The target is a BACK domain-containing protein from Sulfolobaceae.

Target sequence: MELCQRCNKREAKYIVGGRRLCETCARDEIVKRVRKEIHNSKMFSFKDKVVIIVPDNLNQLAEILSQIVGKACYTCKLQIDKVNIKTEINTDSNINDYIWKIIMYSKSLADYKVKILPFPSNFFLAYLLYSVSTKDYSYINYVTSYKLLSDGTRFFIPLYSISLLELNAFGEIKEISFNDEIFDAIFRWVNTQLAENYELFHTFIASTSLFNSARCKSCDAFIESGEYCARCKRTLTSPFPPY

Starting nanobody, numbered sequentially along the chain: QVQLQESGGGLVQPGGSLRLSCAASGFLFGNFNMYWVRQAPEKGLEWVSTIQAIGDKTYYKDSVKGRFTVSRDNAKNTLYLQMNSLKPEDAAQYYCAKIDFSDLDPYKINIDSLYRGQGTQVTVSS

Co-folded model of the target and the binder:
């Protein structure tokens, strides 16, 4: 029986921050990490009205995230709602369409100060590799723990630096699919790599950089030219029906 | 939560006029295209007019061009439709609408992609 590397009292069952911890210490370390990020970002004020965006493929992560944020900011007395978004896409869609849908839905929720997204570090590492593999960098500037759009929309990603392996302390995490064959293959590979090497995420994130490019005025995607990306043009600037 | 409340419908004689209003709340009204759609008895939902979020551009179904005018007041979160020279074929339930991003296919944006209010009835009778 291996003892928890933090308390030295209970059996070690989970890996968090490269250490083998018992359930209690593993959960506490994750909550403390999120509390620090909330504090450093100045993300929440007392009794703020906020919303967790729940893509239908991430229901389990959104539930875990709700628990973590509730504990990390207990004294904040946040008014936390959850809203579902249907993320099923057809065979012509990709992960950038998935991200776009989430961004645009989030922008439509004016009643909430902060939109909280349930993406773990695995997603962002996979997205970086996906972007390089496909040469489509549309949302690489969303590889961050928080983002503010020009219209005042605020995103917060409290699990940004927390892996699926670490989140197992809150319950066994079922396999996740995004219905993008290329992204899902990369995501599965990333999940095995982050299980073996916690530091891999920090190394890759530290190496990200982008040159100054035109950006969509609505969703902030990188674009070659103009004011709006093709997806936003279809919905925001074109006559109806957009075609 | 998004809410759209239409008003201003009623009974009017052919050639008459009505002004529809739509009170919007729960979203950043000025950031989104707004639409008027209508549904006549035994008919499907039909697009009538669009006003762009950015710029002053307006668009109309051919059968209402020159008779209908769409406008918006972003300070009041209100969409308007001025309907002049009304014809019997304009009689319908009129809906204020915006794109529903909670269940959207960005490659198949059509009239079924809209979130709409409860509507207001326009009746044209001689």
């Amino acid at each position: 029986m291996e003892l928890c590397q933090r308390c030295n009292k209970r059996e070690a069952k989970y890996i968090v921050g490269g250490r083998r911890l018992c359930e209690t210490c593993a959960r506490d370390e994750i909550v403390k990490r999120v509390r620090k990020e909330i504090h450093n970002s100045k993300m929440f004020s007392f009794k703020d009205k906020v919303v967790i965006i729940v893509p239908d493929n991430l229901n389990q992560l959104a539930e875990i995230l709700s628990q973590i944020v509730g504990k990390a900011c207990y004294t904040c007395k946040l008014q936390i709602d959850k809203v579902n978004i249907k993320t099923e896409i057809n065979t012509d869609s990709n992960i950038n369409d998935y991200i776009w849908k989430i961004i645009m839905y989030s922008k439509s929720l004016a009643d909430y100060k902060v939109k909280i997204l349930p993406f773990p570090s695995n997603f962002f590492l996979a997205y970086l590799l996906y972007s390089v593999s496909t040469k489509d960098y549309s949302y690489i500037n969303y590889v961050t723990s928080y983002k503010l759009l020009s219209d005042g929309t605020r995103f917060f990603i409290p699990l940004y630096s927390i892996s699926l392996l670490e989140l197992n302390a809150f319950g066994e995490i079922k396999e996740i699919s995004f219905n993008d064959e290329i992204f899902d293959a990369i995501f599965r590979w990333v999940n095995t790599q982050l299980a073996e090497n916690y530091e891999l995420f920090h190394t890759f994130i530290a190496s990200t950089s982008l040159f100054n490019s035109a950006r969509c005025k609505s969703c902030d995607a990188f674009i070659e030219s103009g004011e709006y990306c093709a997806r936003c043009k279809r919905t925001l600037t074109s006559p109806f029906p957009p075609y | 939560q998004v809410q759209l409340q239409e008003s201003g419908g009623g009974l009017v004689q052919p050639g008459g006029s009505l002004r529809l209003s739509c009170a919007a709340s729960g979203f950043l009204f000025g950031n989104f295209n707004m639409y008027w759609v209508r549904q006549a008895p035994e008919k499907g939902l039909e697009w009538v007019s669009t006003i762009q979020a950015i710029g002053d551009k307006t668009y109309y179904k051919d059968s209402v061009k020159g008779r209908f005018t769409v406008s918006r007041d972003n300070a009041k979160n209100t969409l308007y439709l001025q309907m002049n020279s009304l014809k019997p074929e304009d009689a319908a339930q009129y809906y204020c609408a915006k794109i529903d991003f909670s269940d959207l296919d960005p490659y198949k944006i059509n009239i079924d992609s809209l979130y709409r209010g409860q509507g207001t009835q326009v009746t044209v009778s001689s």

Every structure and binding effect described here is a computer prediction, not a measurement.

The first variant makes two edits to the binder: L to W at position 28, in CDR1, and I to E at position 109, in CDR3. In the starting design, which serves as the parent sequence, L28 rests against the target's A110 and D151, and I109 against its T235, F240 and P242. The modelled interface deteriorates sharply, and the binder has no reliable placement. Burying a charged glutamate among largely nonpolar groups is probably costly, and tryptophan may be too bulky, but the two effects cannot be separated.

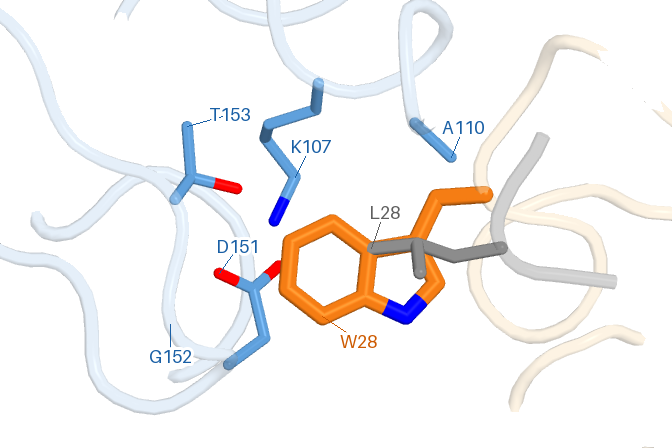
L to W at position 28 near target K107, A110 and D151, with the old side chain gray, the new one orange and target residues blue. Dashes in these pictures mark polar contacts in a single prediction; the discussion ignores those that don't recur across predictions.

The next variant pairs N to S at position 33, in CDR1, with F to Y at position 101, in CDR3. Binder N33 touches target L236 and hydrogen-bonds to its backbone, while F101 sits among the target's W100, M104, Y105 and T235. The pair scores below the parent sequence. No dependable complex emerges. Serine may be too short to reach the target backbone, or the added hydroxyl may fit poorly; this variant alone cannot tell us which.

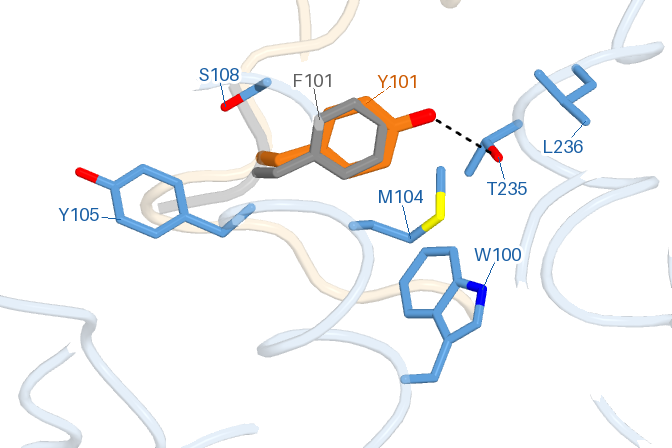
F to Y at position 101, beside target W100, M104, Y105 and T235.

An edit of F to R at position 101 replaces that same ring, which lies against target W100, M104, Y105 and T235, with a flexible, positively charged side chain. This is expected to hurt badly, and the binder's position becomes uncertain. Arginine can stack on aromatic rings, but here it would probably have to shed water without finding an acidic partner.

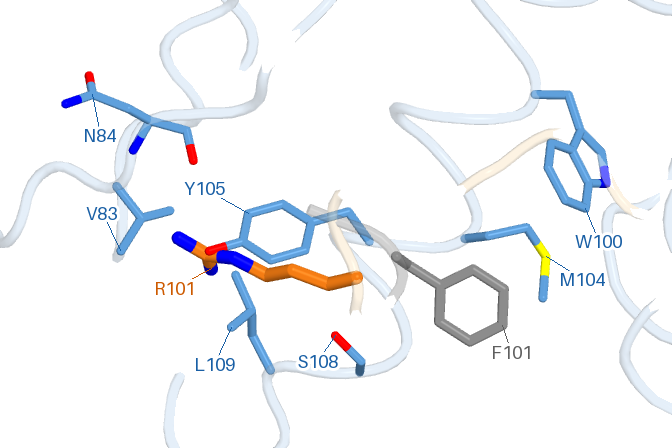
F to R at position 101, laid onto the earlier design's pose near target W100, M104 and Y105.

With F to V at position 101, a small, branched hydrocarbon takes the ring's place in the same target patch. The variant scores below the parent sequence and yields no trustworthy pose. Being nonpolar is apparently not enough, since valine probably cannot span the surface that phenylalanine covers.

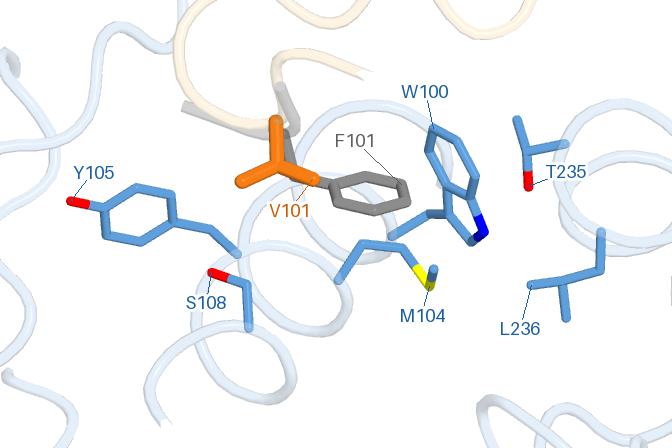
F to V at position 101, with target W100, M104, Y105 and T235.

Further along CDR3 comes I to P at position 111, where the isoleucine leans on target F240. The modelled interface improves greatly, and this variant becomes the parent sequence. The proline itself makes no consistent contact with the target. Elsewhere, binder V2 meets target S108, and binder L28 settles against target K107, forming a hydrogen bond between their backbones. L28 also leaves target A110, and binder F32 leaves target S108. Proline restricts the backbone and may alter how the loop seats the whole nanobody, though the local contacts do not explain the gain.

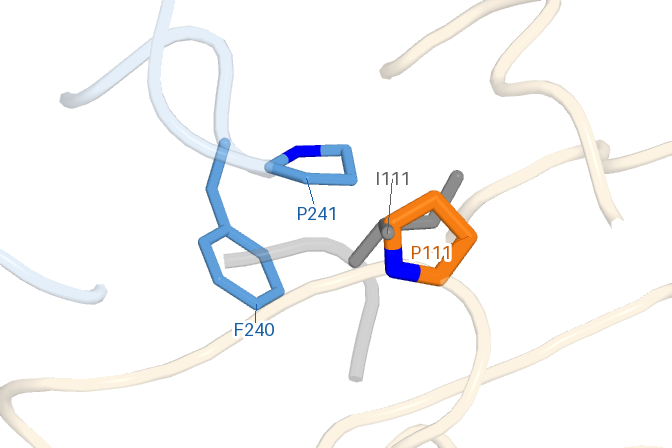
I to P at position 111, next to target F240 and P241.

Another CDR3 edit is Y to D at position 107. In the parent sequence, this tyrosine only grazes the target's D92, S93, D97 and R234. The variant scores far below the parent sequence, with no well-defined binding arrangement. A likely cause is repulsion between the new aspartate and the two target aspartates, perhaps together with loss of the ring. Even a lightly engaged position can be sensitive to what occupies it.

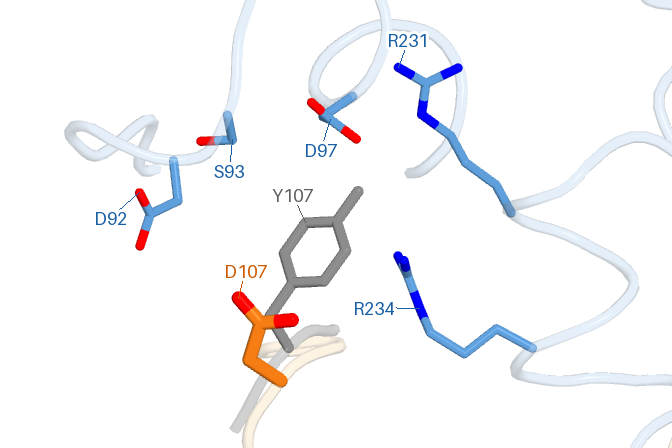
Y to D at position 107, among target D92, S93, D97 and R234.

The edit S to F at position 102 enlarges a CDR3 residue that touches target Y105 and shares a backbone hydrogen bond with target K86. The modelled interface deteriorates. Phenylalanine keeps both interactions and also reaches target N84 and I85, while binder P111 meets target Y243. However, the salt bridge from binder D103 to target K86 disappears, as does the contact of binder T50 with target P239. The extra bulk may disturb interactions worth more than those it adds.

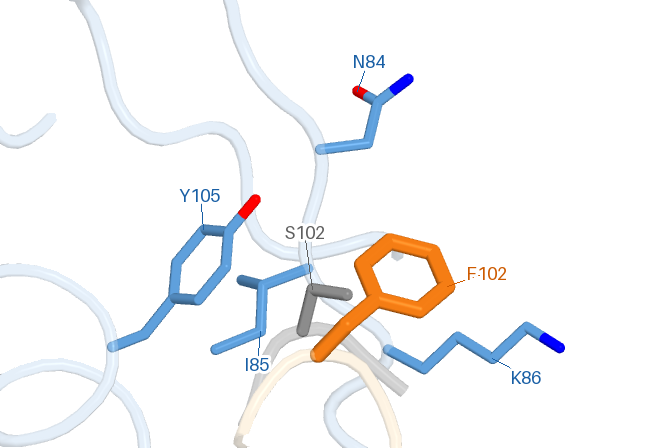
S to F at position 102, alongside target N84, I85, K86 and Y105.

Now F to Y at position 101 is tried alone, on a parent sequence whose phenylalanine contacts target W100, M104 and Y105. The edit is expected to help, and it is carried forward. Tyrosine keeps the same neighbours, while binder T50 loses its packing and hydrogen bond with target P239. The retained ring presumably preserves the fit, but no new contact accounts for the improvement. This result also points to N to S at position 33 as the likelier problem in the earlier pair, although the parent sequence has changed since then.

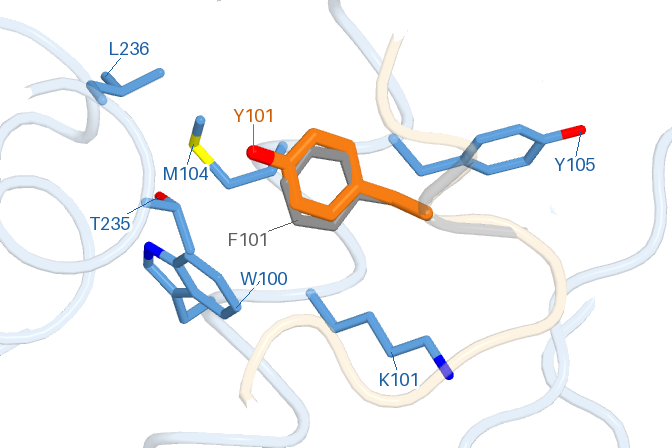
F to Y at position 101, surrounded by target W100, M104, Y105 and T235.

In CDR1, F to W at position 32 enlarges a ring that lies against target K107 and S108. The result falls far below the parent sequence, and the binder can no longer be placed with confidence. Both residues are aromatic, so the likely difficulty is shape: there may be no room for tryptophan's fused rings.

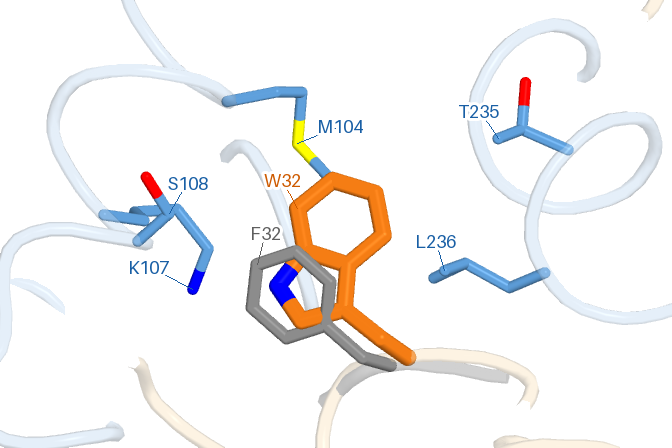
F to W at position 32, near target M104, K107, S108 and L236.

The following variant carries Y to P at position 101, removing the ring that nestles against target W100, M104 and Y105. The modelled interface deteriorates severely, leaving no credible pose. Proline offers little reach toward those side chains, and it may also bend the backbone just before binder S102 pairs with target K86.

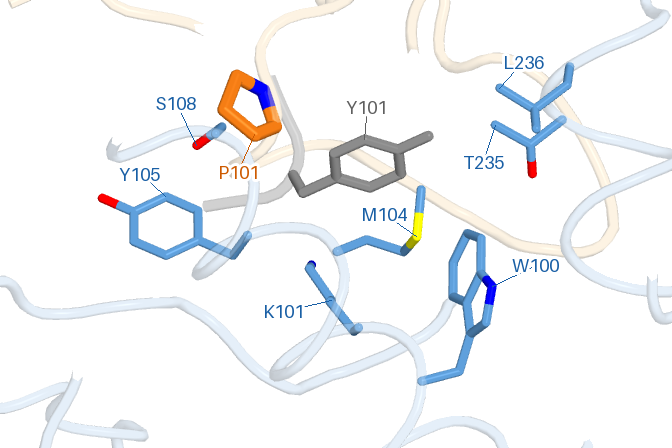
Y to P at position 101, facing target W100, M104 and Y105.

With F to N at position 27, a small polar amide replaces a CDR1 ring that contacts target S108. This is expected to hurt a great deal, and the predicted placement is unreliable. That contact alone seems too modest to explain the effect. The phenylalanine may also support the shape of CDR1, helping to position binder L28 against target K107.

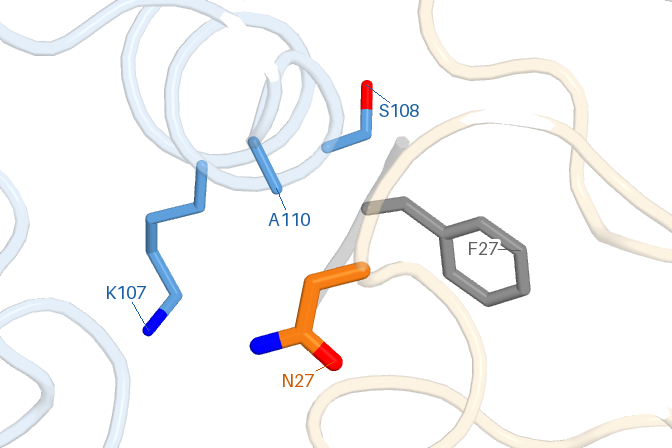
F to N at position 27, by target K107, S108 and A110.

Two edits then arrive together: N to H at position 31, in CDR1, and P to L at position 111, in CDR3. In the model of the current parent sequence, N31 touches target K107, and P111 now touches target F240. The variant scores above the parent sequence, and both edits are kept. H31 lies against target D151, and L111 against target P241. Within CDR3, Y101 gains a hydrogen bond to target T235, L104 packs against target W100, and the backbone of P106 bonds to target R234, which loses its bond to binder Y107. Histidine plausibly suits an acidic neighbour, and leucine a nonpolar proline ring, but neither edit can be credited alone.

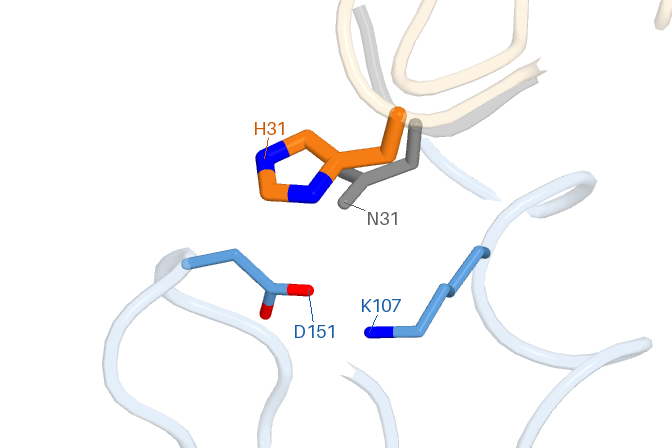
N to H at position 31, with target K107 and D151.

Next is L to F at position 104, a CDR3 residue that rests on target W100 and hydrogen-bonds through its backbone to target K101. The variant scores about level with the parent sequence, so leucine stays. Phenylalanine preserves both interactions. Binder F32 and L111 gain contacts with target S108 and F240, respectively, while hydrogen bonds to target T235, R234 and D97 are lost. These changes may roughly cancel, and either nonpolar side chain seems able to cover the target's tryptophan.

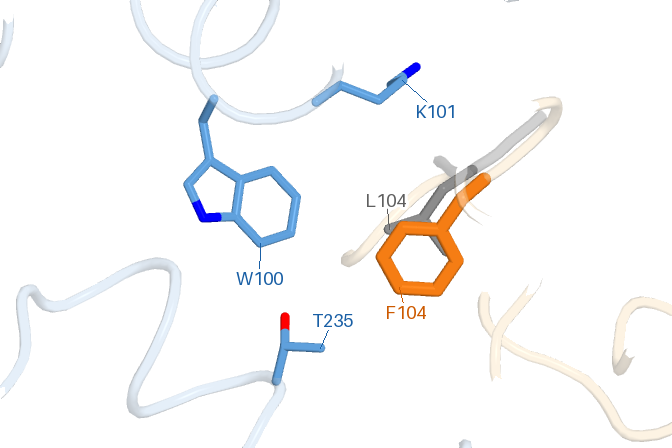
L to F at position 104, close to target W100, K101 and T235.

The edit Y to H at position 101 puts a smaller, more polar ring where tyrosine contacts target W100, M104 and Y105 and hydrogen-bonds to target T235. The modelled interface deteriorates greatly. Histidine still reaches target M104 and Y105, but loses W100 and the bond to T235, and the bond from binder P106 to target R234 goes too. Taken with the arginine, valine and proline variants, this suggests that the site needs both the size and the largely nonpolar face of a six-membered aromatic ring.

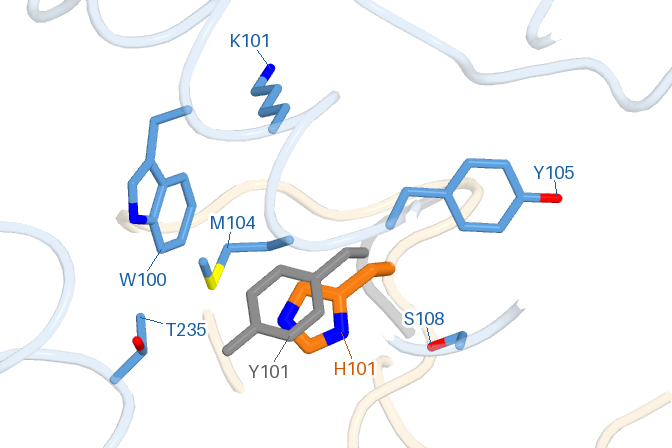
Y to H at position 101, amid target W100, M104, Y105 and T235.

With L to I at position 111, the starting residue returns in place of a leucine that contacts target P241. The edit is expected to make little difference and is not adopted. Isoleucine touches target F240 instead, so either neighbouring nonpolar surface appears to serve. This complicates the earlier gain from proline, because isoleucine is evidently no handicap here. The effect of position 111 may depend on the rest of the binder, which now includes H31 and Y101.

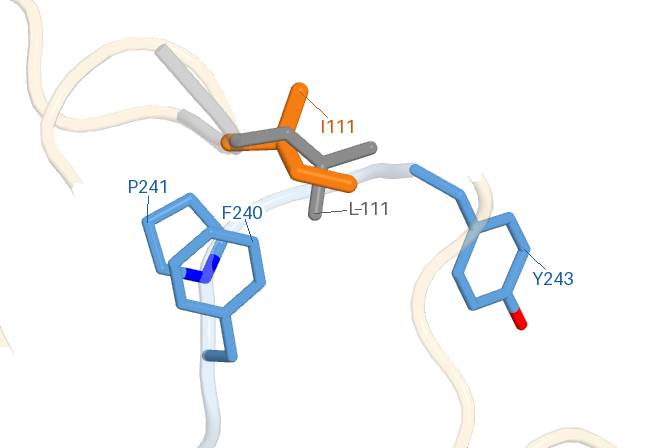
L to I at position 111, beside target F240, P241 and Y243.

The best design overall differs from the start by N to H at position 31, F to Y at position 101 and I to L at position 111, the last reached by way of proline. It scores far above the starting nanobody, and its interface is predicted with confidence.

Final sequence: QVQLQESGGGLVQPGGSLRLSCAASGFLFGHFNMYWVRQAPEKGLEWVSTIQAIGDKTYYKDSVKGRFTVSRDNAKNTLYLQMNSLKPEDAAQYYCAKIDYSDLDPYKINLDSLYRGQGTQVTVSS

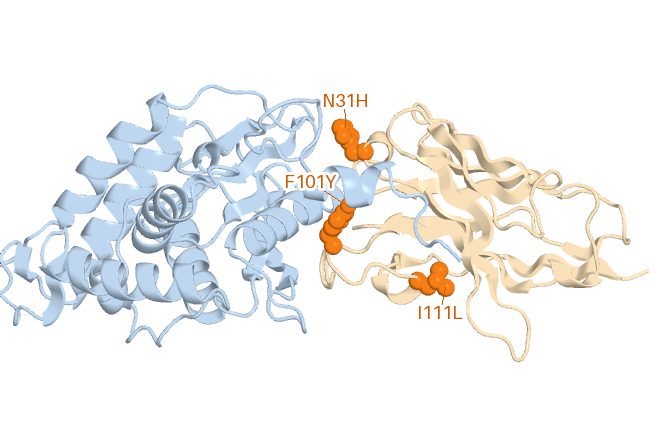
The whole final complex, with the target pale blue, the binder pale orange and the side chains that differ from the start as orange spheres.

Against this target, the predictions favor a six-membered aromatic ring at binder position 101, preferably tyrosine, set against target W100, M104 and Y105 and within reach of T235. Around it, they favor serine over phenylalanine at 102, in a model that keeps the salt bridge from binder D103 to target K86. Leucine or phenylalanine suits 104, and tyrosine suits 107, near target D97. In CDR1, they favor keeping phenylalanine at 27 and 32, against target S108 and K107, and probably asparagine at 33 to bond with the target backbone around L236. Histidine at 31 fits beside target D151, though its own contribution is untested. Nonpolar residues at 109 and 111 cover target F240 and P241, with some freedom of choice at 111.

The predictions disfavor charged, small or more polar replacements for the ring at 101, as well as proline there. They also argue against bulk at 102, tryptophan at 32, a small polar residue at 27 and negative charge at 107. Tryptophan at 28 and glutamate at 109 are disfavored as a pair, with the share of each unresolved.